The binder covered a largely helical surface of a HEPN domain-containing protein from Methanobacteriaceae, where leucine, methionine and tyrosine side chains lay among charged groups and beside short stretches of loop. The binder itself was an 83-residue miniprotein of strands and helices. All structures and binding effects described here were computed, and none was measured.

Target sequence: MTIYYDTMDGPIVTAAELALEMENVNYVLPFVKKEFETELKEAFDNAVIVRELSGEAAEVADQWFFETAVRLHMVGVGKPYTGIKHSGLNREHIILKAYSAIENQDKTALETLLSDSLREAIETRFEVTISKKDYDVNDIDAAREYMNFERDFVEFCNELLELIKSK

Starting binder sequence: NKEYPISDDITAILDLQHLRVFVRHDGINYPLGAEQRKQLSSFLRYTNNAARAGRLDEQSPEFQRRRGELLALLRAYIRGMQQ

Co-folded model of the target and the binder:
């Protein structure tokens, strides 16, 4: 699964930046199929030329090259290209913390973040659900509200465990 | 790897084998997000161009301003990653 490959923090954009800095397209070629290598090389050559013209030109050319590399990757894996995603604040943090754990061979901060987040998510949902449990059965709106929170809590637990067990 | 000392306590590292960019601070490597990589690249391009032109002056107001801005960004980023 390459769900994070089309983000600004993902491995394709990072490799493309390094390729432009080192003027070596080979850093990016592994991300595209062989049939797209010529197209990526041509895009790279153009980006290298244009990025030398000015700081503003570099900003445009680099972004265009990032999008080209990601697009060719997505086409190659049979997925639609819908632009490069800017991860939300929380999503960017978890991706970088996962890379940090691998780089430093120390998962402690990652585990703490995930454990604290999970504990808070369960506690918040559980407390709200319990707070609505003692409703007047003849108050149909209150009954529906409790049923929604109960269902959401049970479904959250089930979906989370299914995700943990997935390969 | 290419290493670029930014300050006495922060070194930028380009890992050309695993294609990662990080900063090392107090023995810990922090992978950089896109915003930090962009600002690092801008600074490195400035210093390289100035050096190639024979005009690199680390005492100049421009150099100190650019390095200061980068360090502020990197230190805030490192603090956020420690939480």
């Amino acid at each position: 699964m390459t769900i994070y490959y089309d983000t600004m923090d993902g491995p394709i954009v990072t490799a493309a930046e390094l390729a432009l800095e080192m003027e070596n397209v080979n850093y990016v070629l592994p991300f595209v199929k062989k049939e797209f290598e010529t197209e990526l090389k041509e895009a790279f050559d153009n980006a290298v030329i244009v990025r030398e013209l000015s700081g503003e030109a570099a900003e445009v050319a680099d972004q265009w090259f990032f999008e080209t590399a990601v697009r060719l990757h997505m086409v190659g894996v049979g997925k639609p290209y819908t632009g490069i995603k800017h991860s939300g604040l929380n999503r960017e943090h978890i991706i970088l913390k996962a890379y940090s754990a691998i780089e430093n061979q120390d998962k402690t901060a990652l585990e703490t973040l995930l454990s604290d987040s999970l504990r808070e998510a369960i506690e918040t949902r559980f407390e709200v659900t319990i707070s609505k449990k003692d409703y007047d059965v003849n108050d149909i709106d209150a009954a529906r509200e409790y049923m929604n929170f109960e269902r959401d809590f049970v479904e959250f637990c089930n979906e989370l465990l299914e995700l943990i067990k997935s390969k | 790897n290419k290493e670029y000392p930014i300050s006495d306590d922060i070194t930028a590292i380009l890992d050309l084998q695993h294609l990662r960019v990080f900063v090392r601070h107090d023995g810990i490597n922090y992978p950089l997000g896109a915003e930090q990589r962009k600002q690092l690249s801008s600074f490195l391009r400035y210093t390289n161009n100035a050096a190639r032109a024979g005009r690199l002056d680390e005492q100049s107001p421009e150099f100190q301003r650019r390095r200061g801005e980068l360090l502020a960004l990197l230190r805030a980023y490192i603090r956020g990653m420690q939480q």

In the starting model, the binder's Leu14, Leu16, Leu19 and Val21 covered a patch formed by the target's Ala15, Leu18, Met22 and Tyr27. The binder's fourth strand ran beside the target helix bearing Tyr99 and Glu103, its first helix met the target's Met8 and Glu17, and its second reached Leu96 and Lys97.

Changing proline 31 to alanine gave a better predicted binder of the target than the starting design. In the fourth strand, proline had rested against the target's Tyr99 and Ser100. Alanine touched Leu96 and made a backbone hydrogen bond to Ser100, although the binder's Met81 lost one to Lys97. Proline lacks an amide hydrogen, so supplying one plausibly accounted for the gain. Ala31 was carried forward.

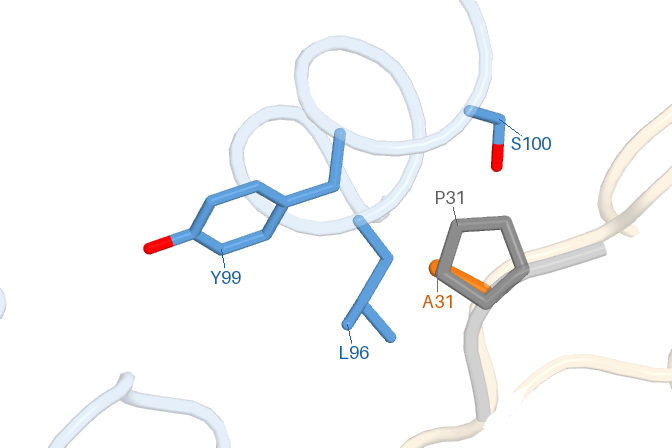
Proline 31 to alanine, with the old side chain in gray, the new one in orange and the target's Leu96, Tyr99 and Ser100 in blue. Only one of the repeated predictions is pictured each time, with dashes for its possible hydrogen bonds; the text goes by what most predictions agree on, which may be fewer bonds.

With arginine 37 changed to alanine, the binder was predicted to be far weaker than the best design so far. From the first helix, arginine had formed a salt bridge with the target's Glu17, hydrogen-bonded to the backbone of Met8 and leaned on Thr14. A methyl group offers neither the reach nor the charge for this, and the mutant could not be placed reliably on the target.

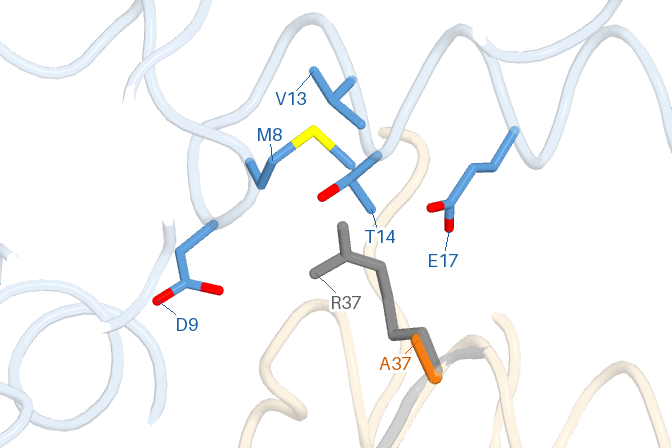
Arginine 37 to alanine, overlaid on the earlier design's pose, with the target's Met8, Asp9, Thr14 and Glu17.

Isoleucine 28 to asparagine and arginine 37 to leucine were evaluated together, and the predicted effect on binding was strongly unfavorable. Ile28, in the fourth strand, had only grazed the target's Asn104. No dependable complex emerged. Leucine cannot reproduce arginine's polar bonds, which seemed the likelier cause given the alanine result, though a cost at position 28 could not be excluded.

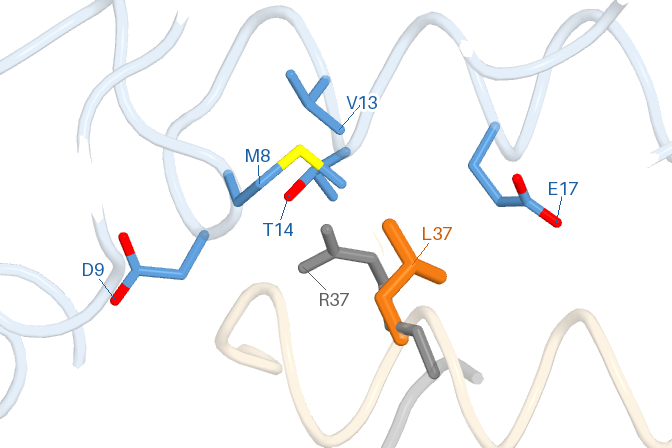
Arginine 37 to leucine, beside the target's Met8, Asp9, Thr14 and Glu17.

The next mutant changed alanine 31 to leucine, which tended to worsen modelled binding. Leucine kept the backbone bond to the target's Ser100 and the contact with Leu96, and also reached Tyr99. The contacts alone therefore did not explain the decline; the larger side chain may have crowded the space between strand and helix. Alanine was retained.

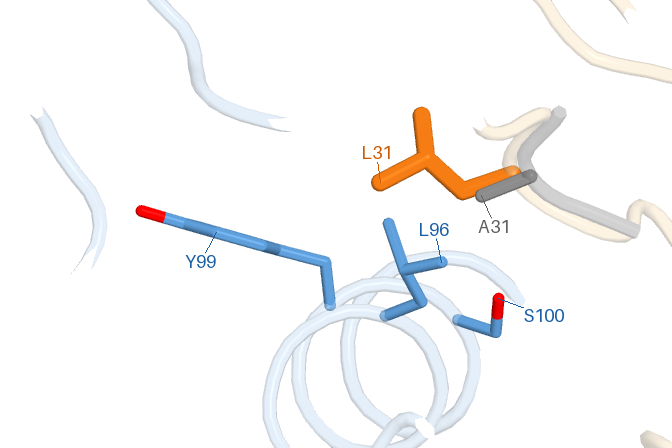
Alanine 31 to leucine, with the target's Leu96, Tyr99 and Ser100.

For the asparagine 29 to valine mutant, the computed strength of binding stayed about the same. This fourth-strand position gave up its hydrogen bond to the target's Glu103 but still lay against that residue and kept its backbone bond to Asn104. The side-chain bond apparently contributed little, as is common where water competes for polar groups. The replacement was not adopted.

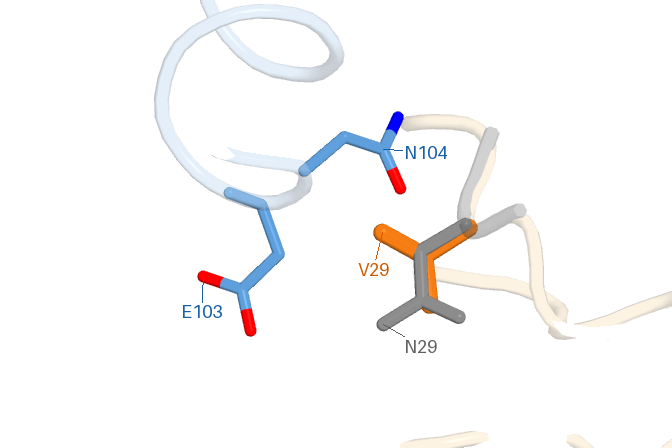
Asparagine 29 to valine, next to the target's Glu103 and Asn104.

Carrying phenylalanine 22 to valine and alanine 31 to glycine, the binder was expected to be much weaker than the best design so far. Phe22, in the third strand, had lain against the target's Glu103, and Ala31 against Leu96. The mutant's position on the target was uncertain. Both replacements removed packing surface, and glycine can loosen a strand, but their effects could not be separated.

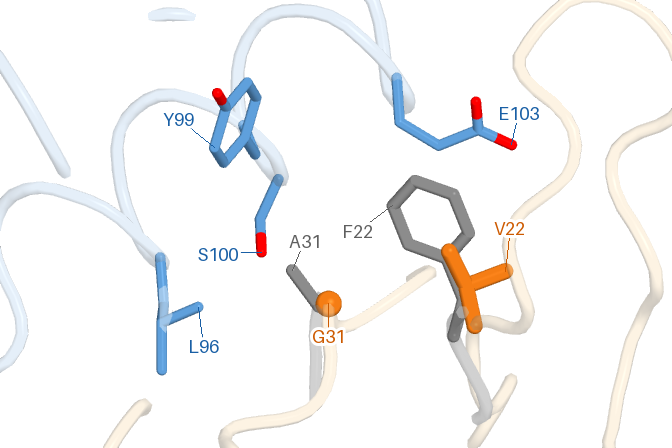
Phenylalanine 22 to valine and alanine 31 to glycine, overlaid on the earlier design's pose, with the target's Leu96, Tyr99, Ser100 and Glu103.

Alanine 34 to glutamine was assessed with arginine 37 to lysine, and the prediction for binding was highly unfavorable. Ala34, in the first helix, had touched the target's Met8 and made a backbone hydrogen bond to Asp9. No trustworthy arrangement was obtained. Lysine keeps the charge but lacks arginine's broad array of hydrogen-bond donors, while glutamine needs more room than alanine; either could have been responsible.

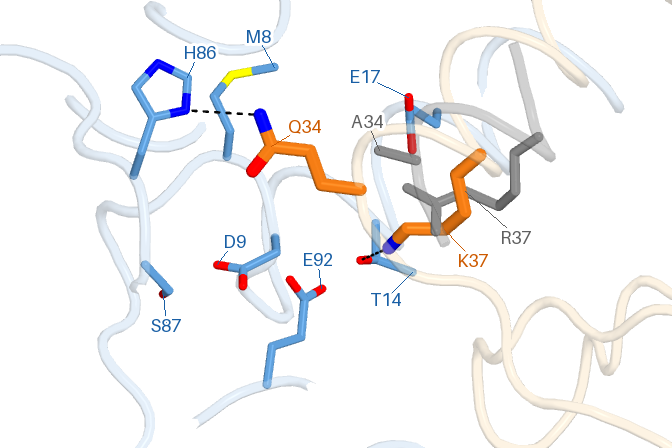
Alanine 34 to glutamine and arginine 37 to lysine, among target residues including Met8, Asp9, Thr14 and Glu17.

Next came arginine 20 to glutamate with leucine 32 to arginine, a pair that greatly worsened predicted binding. In the best design so far, Arg20 of the third strand hydrogen-bonded to the target's Thr14 and the backbone of Asp9 and rested on Tyr99, while Leu32, in a loop, only brushed Leu96. The mutant had no well-defined placement. Glutamate may have been repelled near Asp9, or the new arginine may have disturbed the loop.

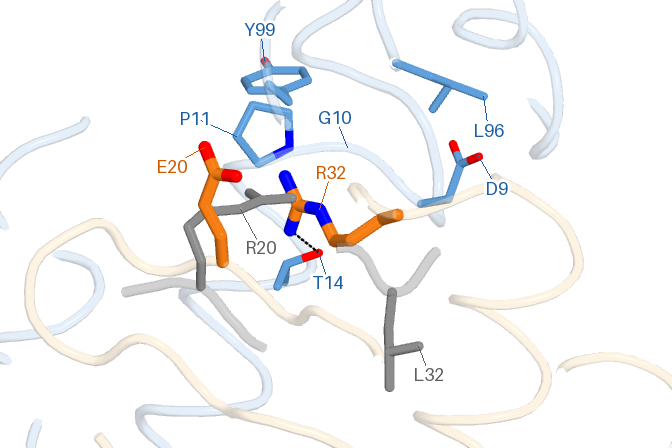
Arginine 20 to glutamate and leucine 32 to arginine, with the target's Asp9, Thr14, Leu96 and Tyr99.

For the arginine 20 to lysine mutant, modelled binding strength persisted at about the same level. Lysine kept the contact with the target's Tyr99 but lost the hydrogen bonds to Asp9 and Thr14. Those bonds thus appeared dispensable when a long, positive side chain remained. Arginine stayed in the design.

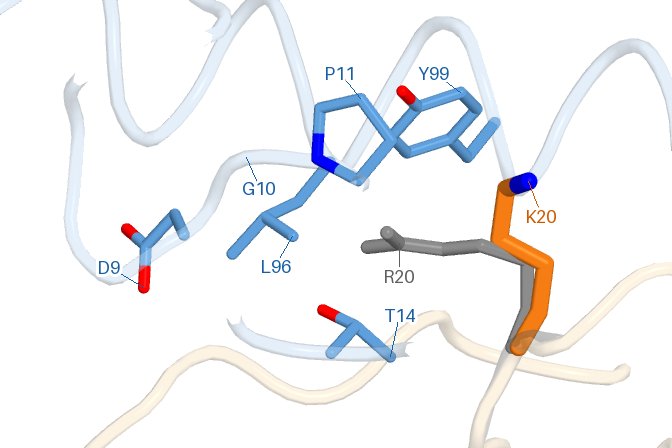
Arginine 20 to lysine, near the target's Asp9, Thr14, Leu96 and Tyr99.

Toward the target, the glycine 80 to glutamate mutant was a better predicted binder than the best design so far. Glycine, late in the second helix, had scarcely reached the target's Lys97. Glutamate hydrogen-bonded to His93, and the binder's Arg20 gained a hydrogen bond to Tyr99. These bonds may have helped, as may glutamate's greater tendency to form a helix. Glu80 was carried forward with Ala31.

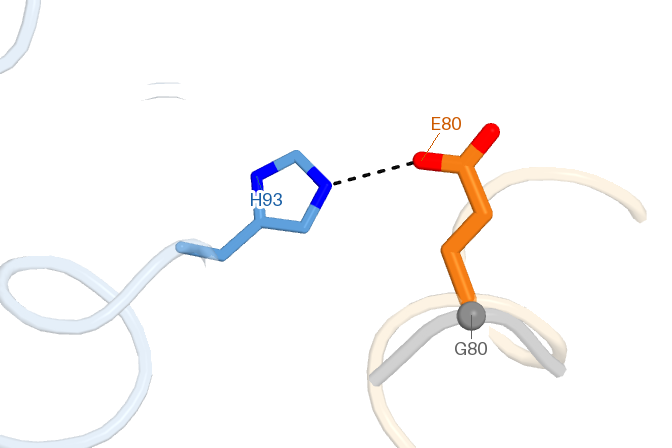
Glycine 80 to glutamate, beside the target's His93.

With methionine 81 changed to glutamine, the binder was predicted to be weaker than the best design so far. From the second helix, methionine had nestled against the target's His93, Leu96 and Lys97, whereas glutamine made only a backbone bond to Lys97. The binder's Tyr77 also left Leu96, and Glu80 lost its bond to His93. New contacts elsewhere, including a salt bridge from Arg37 to the target's Asp9, apparently did not offset the lost nonpolar packing. Methionine was kept.

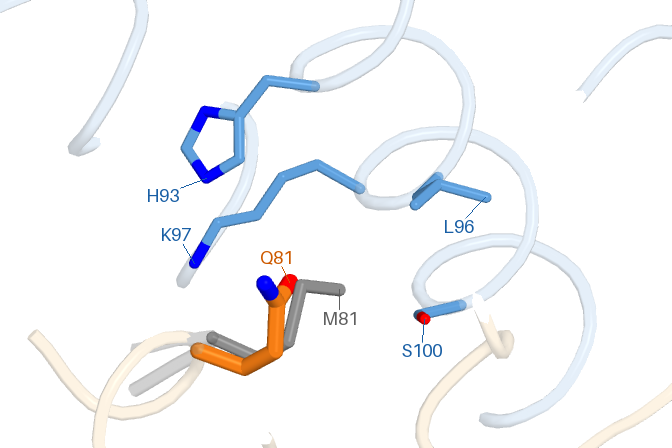
Methionine 81 to glutamine, with the target's His93, Leu96, Lys97 and Ser100.

Valine 21 to tyrosine was evaluated for its effect on binding, and the computed verdict was strongly unfavorable. Valine, in the third strand, had sat against the target's Leu18 in the nonpolar patch. The mutant gave no reliable complex, suggesting that a large ring with a polar tip did not fit there.

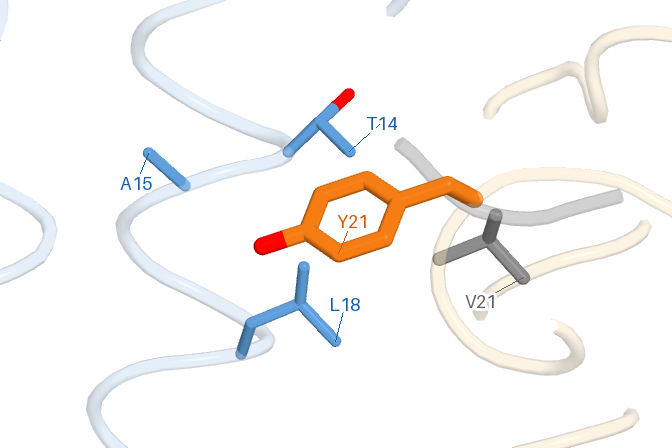
Valine 21 to tyrosine, overlaid on the earlier design's pose, with the target's Thr14, Ala15 and Leu18.

Another mutant changed asparagine 29 to serine, which tended to leave predicted binding alone. Serine lost both the hydrogen bond and the packing with the target's Glu103 but preserved the backbone bond to Asn104. As with valine, this implied that the main chain mattered more here than the side chain. Asparagine remained.

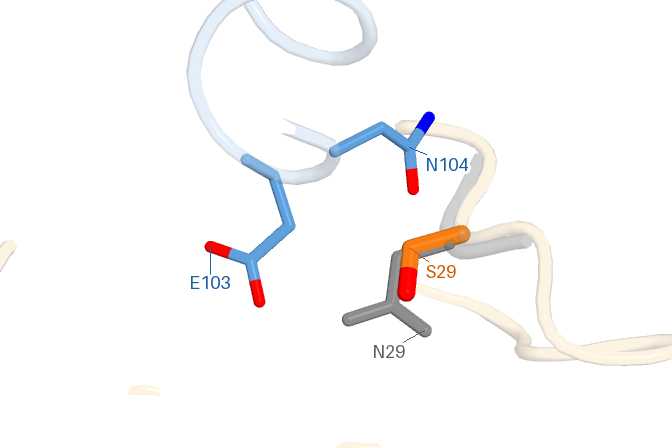
Asparagine 29 to serine, next to the target's Glu103 and Asn104.

For the mutant combining glycine 33 to histidine and serine 41 to phenylalanine, the computed strength of binding grew. Both original residues had made only marginal contact. In the loop before the first helix, His33 hydrogen-bonded to the target's Asp9 and fitted against Gly88, Leu89 and Leu96. Within that helix, Phe41 lay over the target's Glu17 and Glu21. The binder's Leu19 and Arg20 gained hydrogen bonds to Thr14 and Asp9, respectively, while Asn29 lost its bond to Glu103 and Tyr77 its contact with Leu96. Filling unused space plausibly helped, though neither replacement was tested alone. Both were carried forward.

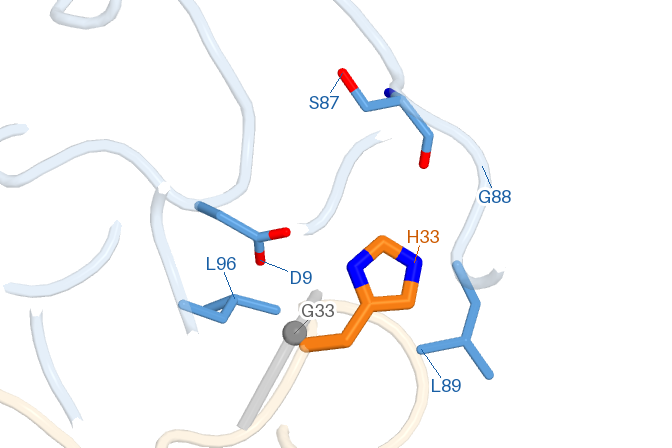
Glycine 33 to histidine, among the target's Asp9, Ser87, Gly88, Leu89 and Leu96.

Carrying alanine 31 to methionine and glutamate 80 to leucine, the binder was expected to be weaker than the best design so far. Met31 added contact with the target's Tyr99. Glu80 had by then settled against the target's Leu89, and leucine touched both Leu89 and Asn90. However, the binder's Arg20 and His33 lost their hydrogen bonds to Asp9. Crowding at position 31 would agree with the earlier leucine mutant there, but position 80 may have shared the cost. Neither replacement was kept.

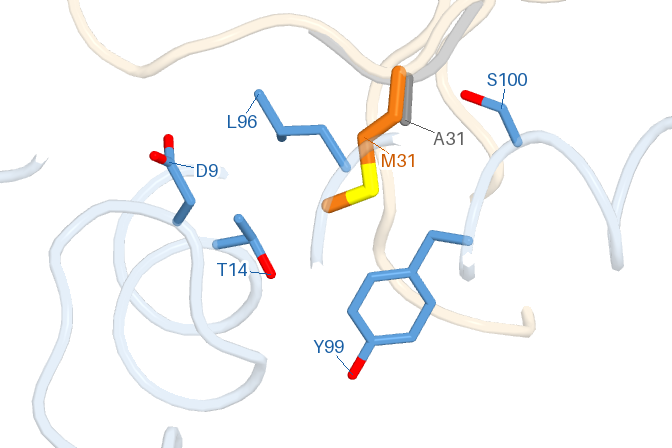
Alanine 31 to methionine, with the target's Asp9, Thr14, Leu96, Tyr99 and Ser100.

The best design overall combined proline 31 to alanine, glycine 33 to histidine, serine 41 to phenylalanine and glycine 80 to glutamate. It was predicted to bind far better than the starting design, and its interface was modelled with confidence.

Final binder sequence: NKEYPISDDITAILDLQHLRVFVRHDGINYALHAEQRKQLFSFLRYTNNAARAGRLDEQSPEFQRRRGELLALLRAYIREMQQ

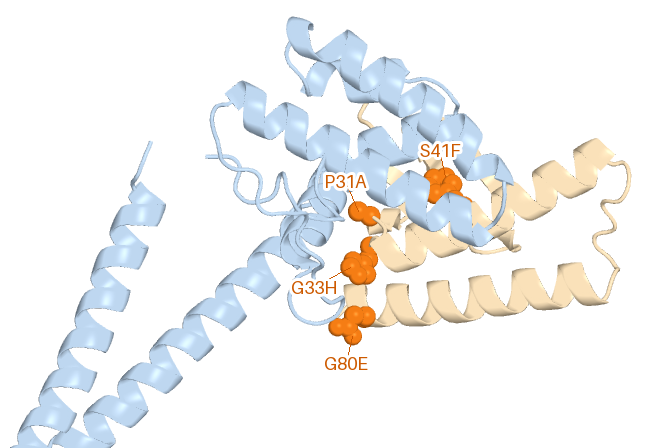
The whole final complex, with the target in pale blue, the binder in pale orange and the side chains that differ from the start as orange spheres.

Taken together, the predictions favored a binder with arginine at position 37, reaching the target's Met8 backbone and the acidic Asp9 and Glu17, a compact nonpolar residue at 21 against Leu18, and methionine at 81 against His93, Leu96 and Lys97. At position 31 they favored alanine, which is small and leaves the backbone free to bond to the target's Ser100. They also preferred glutamate to glycine at 80 and, as a pair, histidine at 33 with phenylalanine at 41. Position 20 accepted arginine or lysine, and position 29 accepted asparagine, valine or serine. The predictions disfavored removing Arg37, a bulky ring at 21, proline or a large side chain at 31, and a polar amide at 81. Glutamate at 20, valine at 22 and glycine at 31 also warranted caution, although each was seen only alongside another replacement.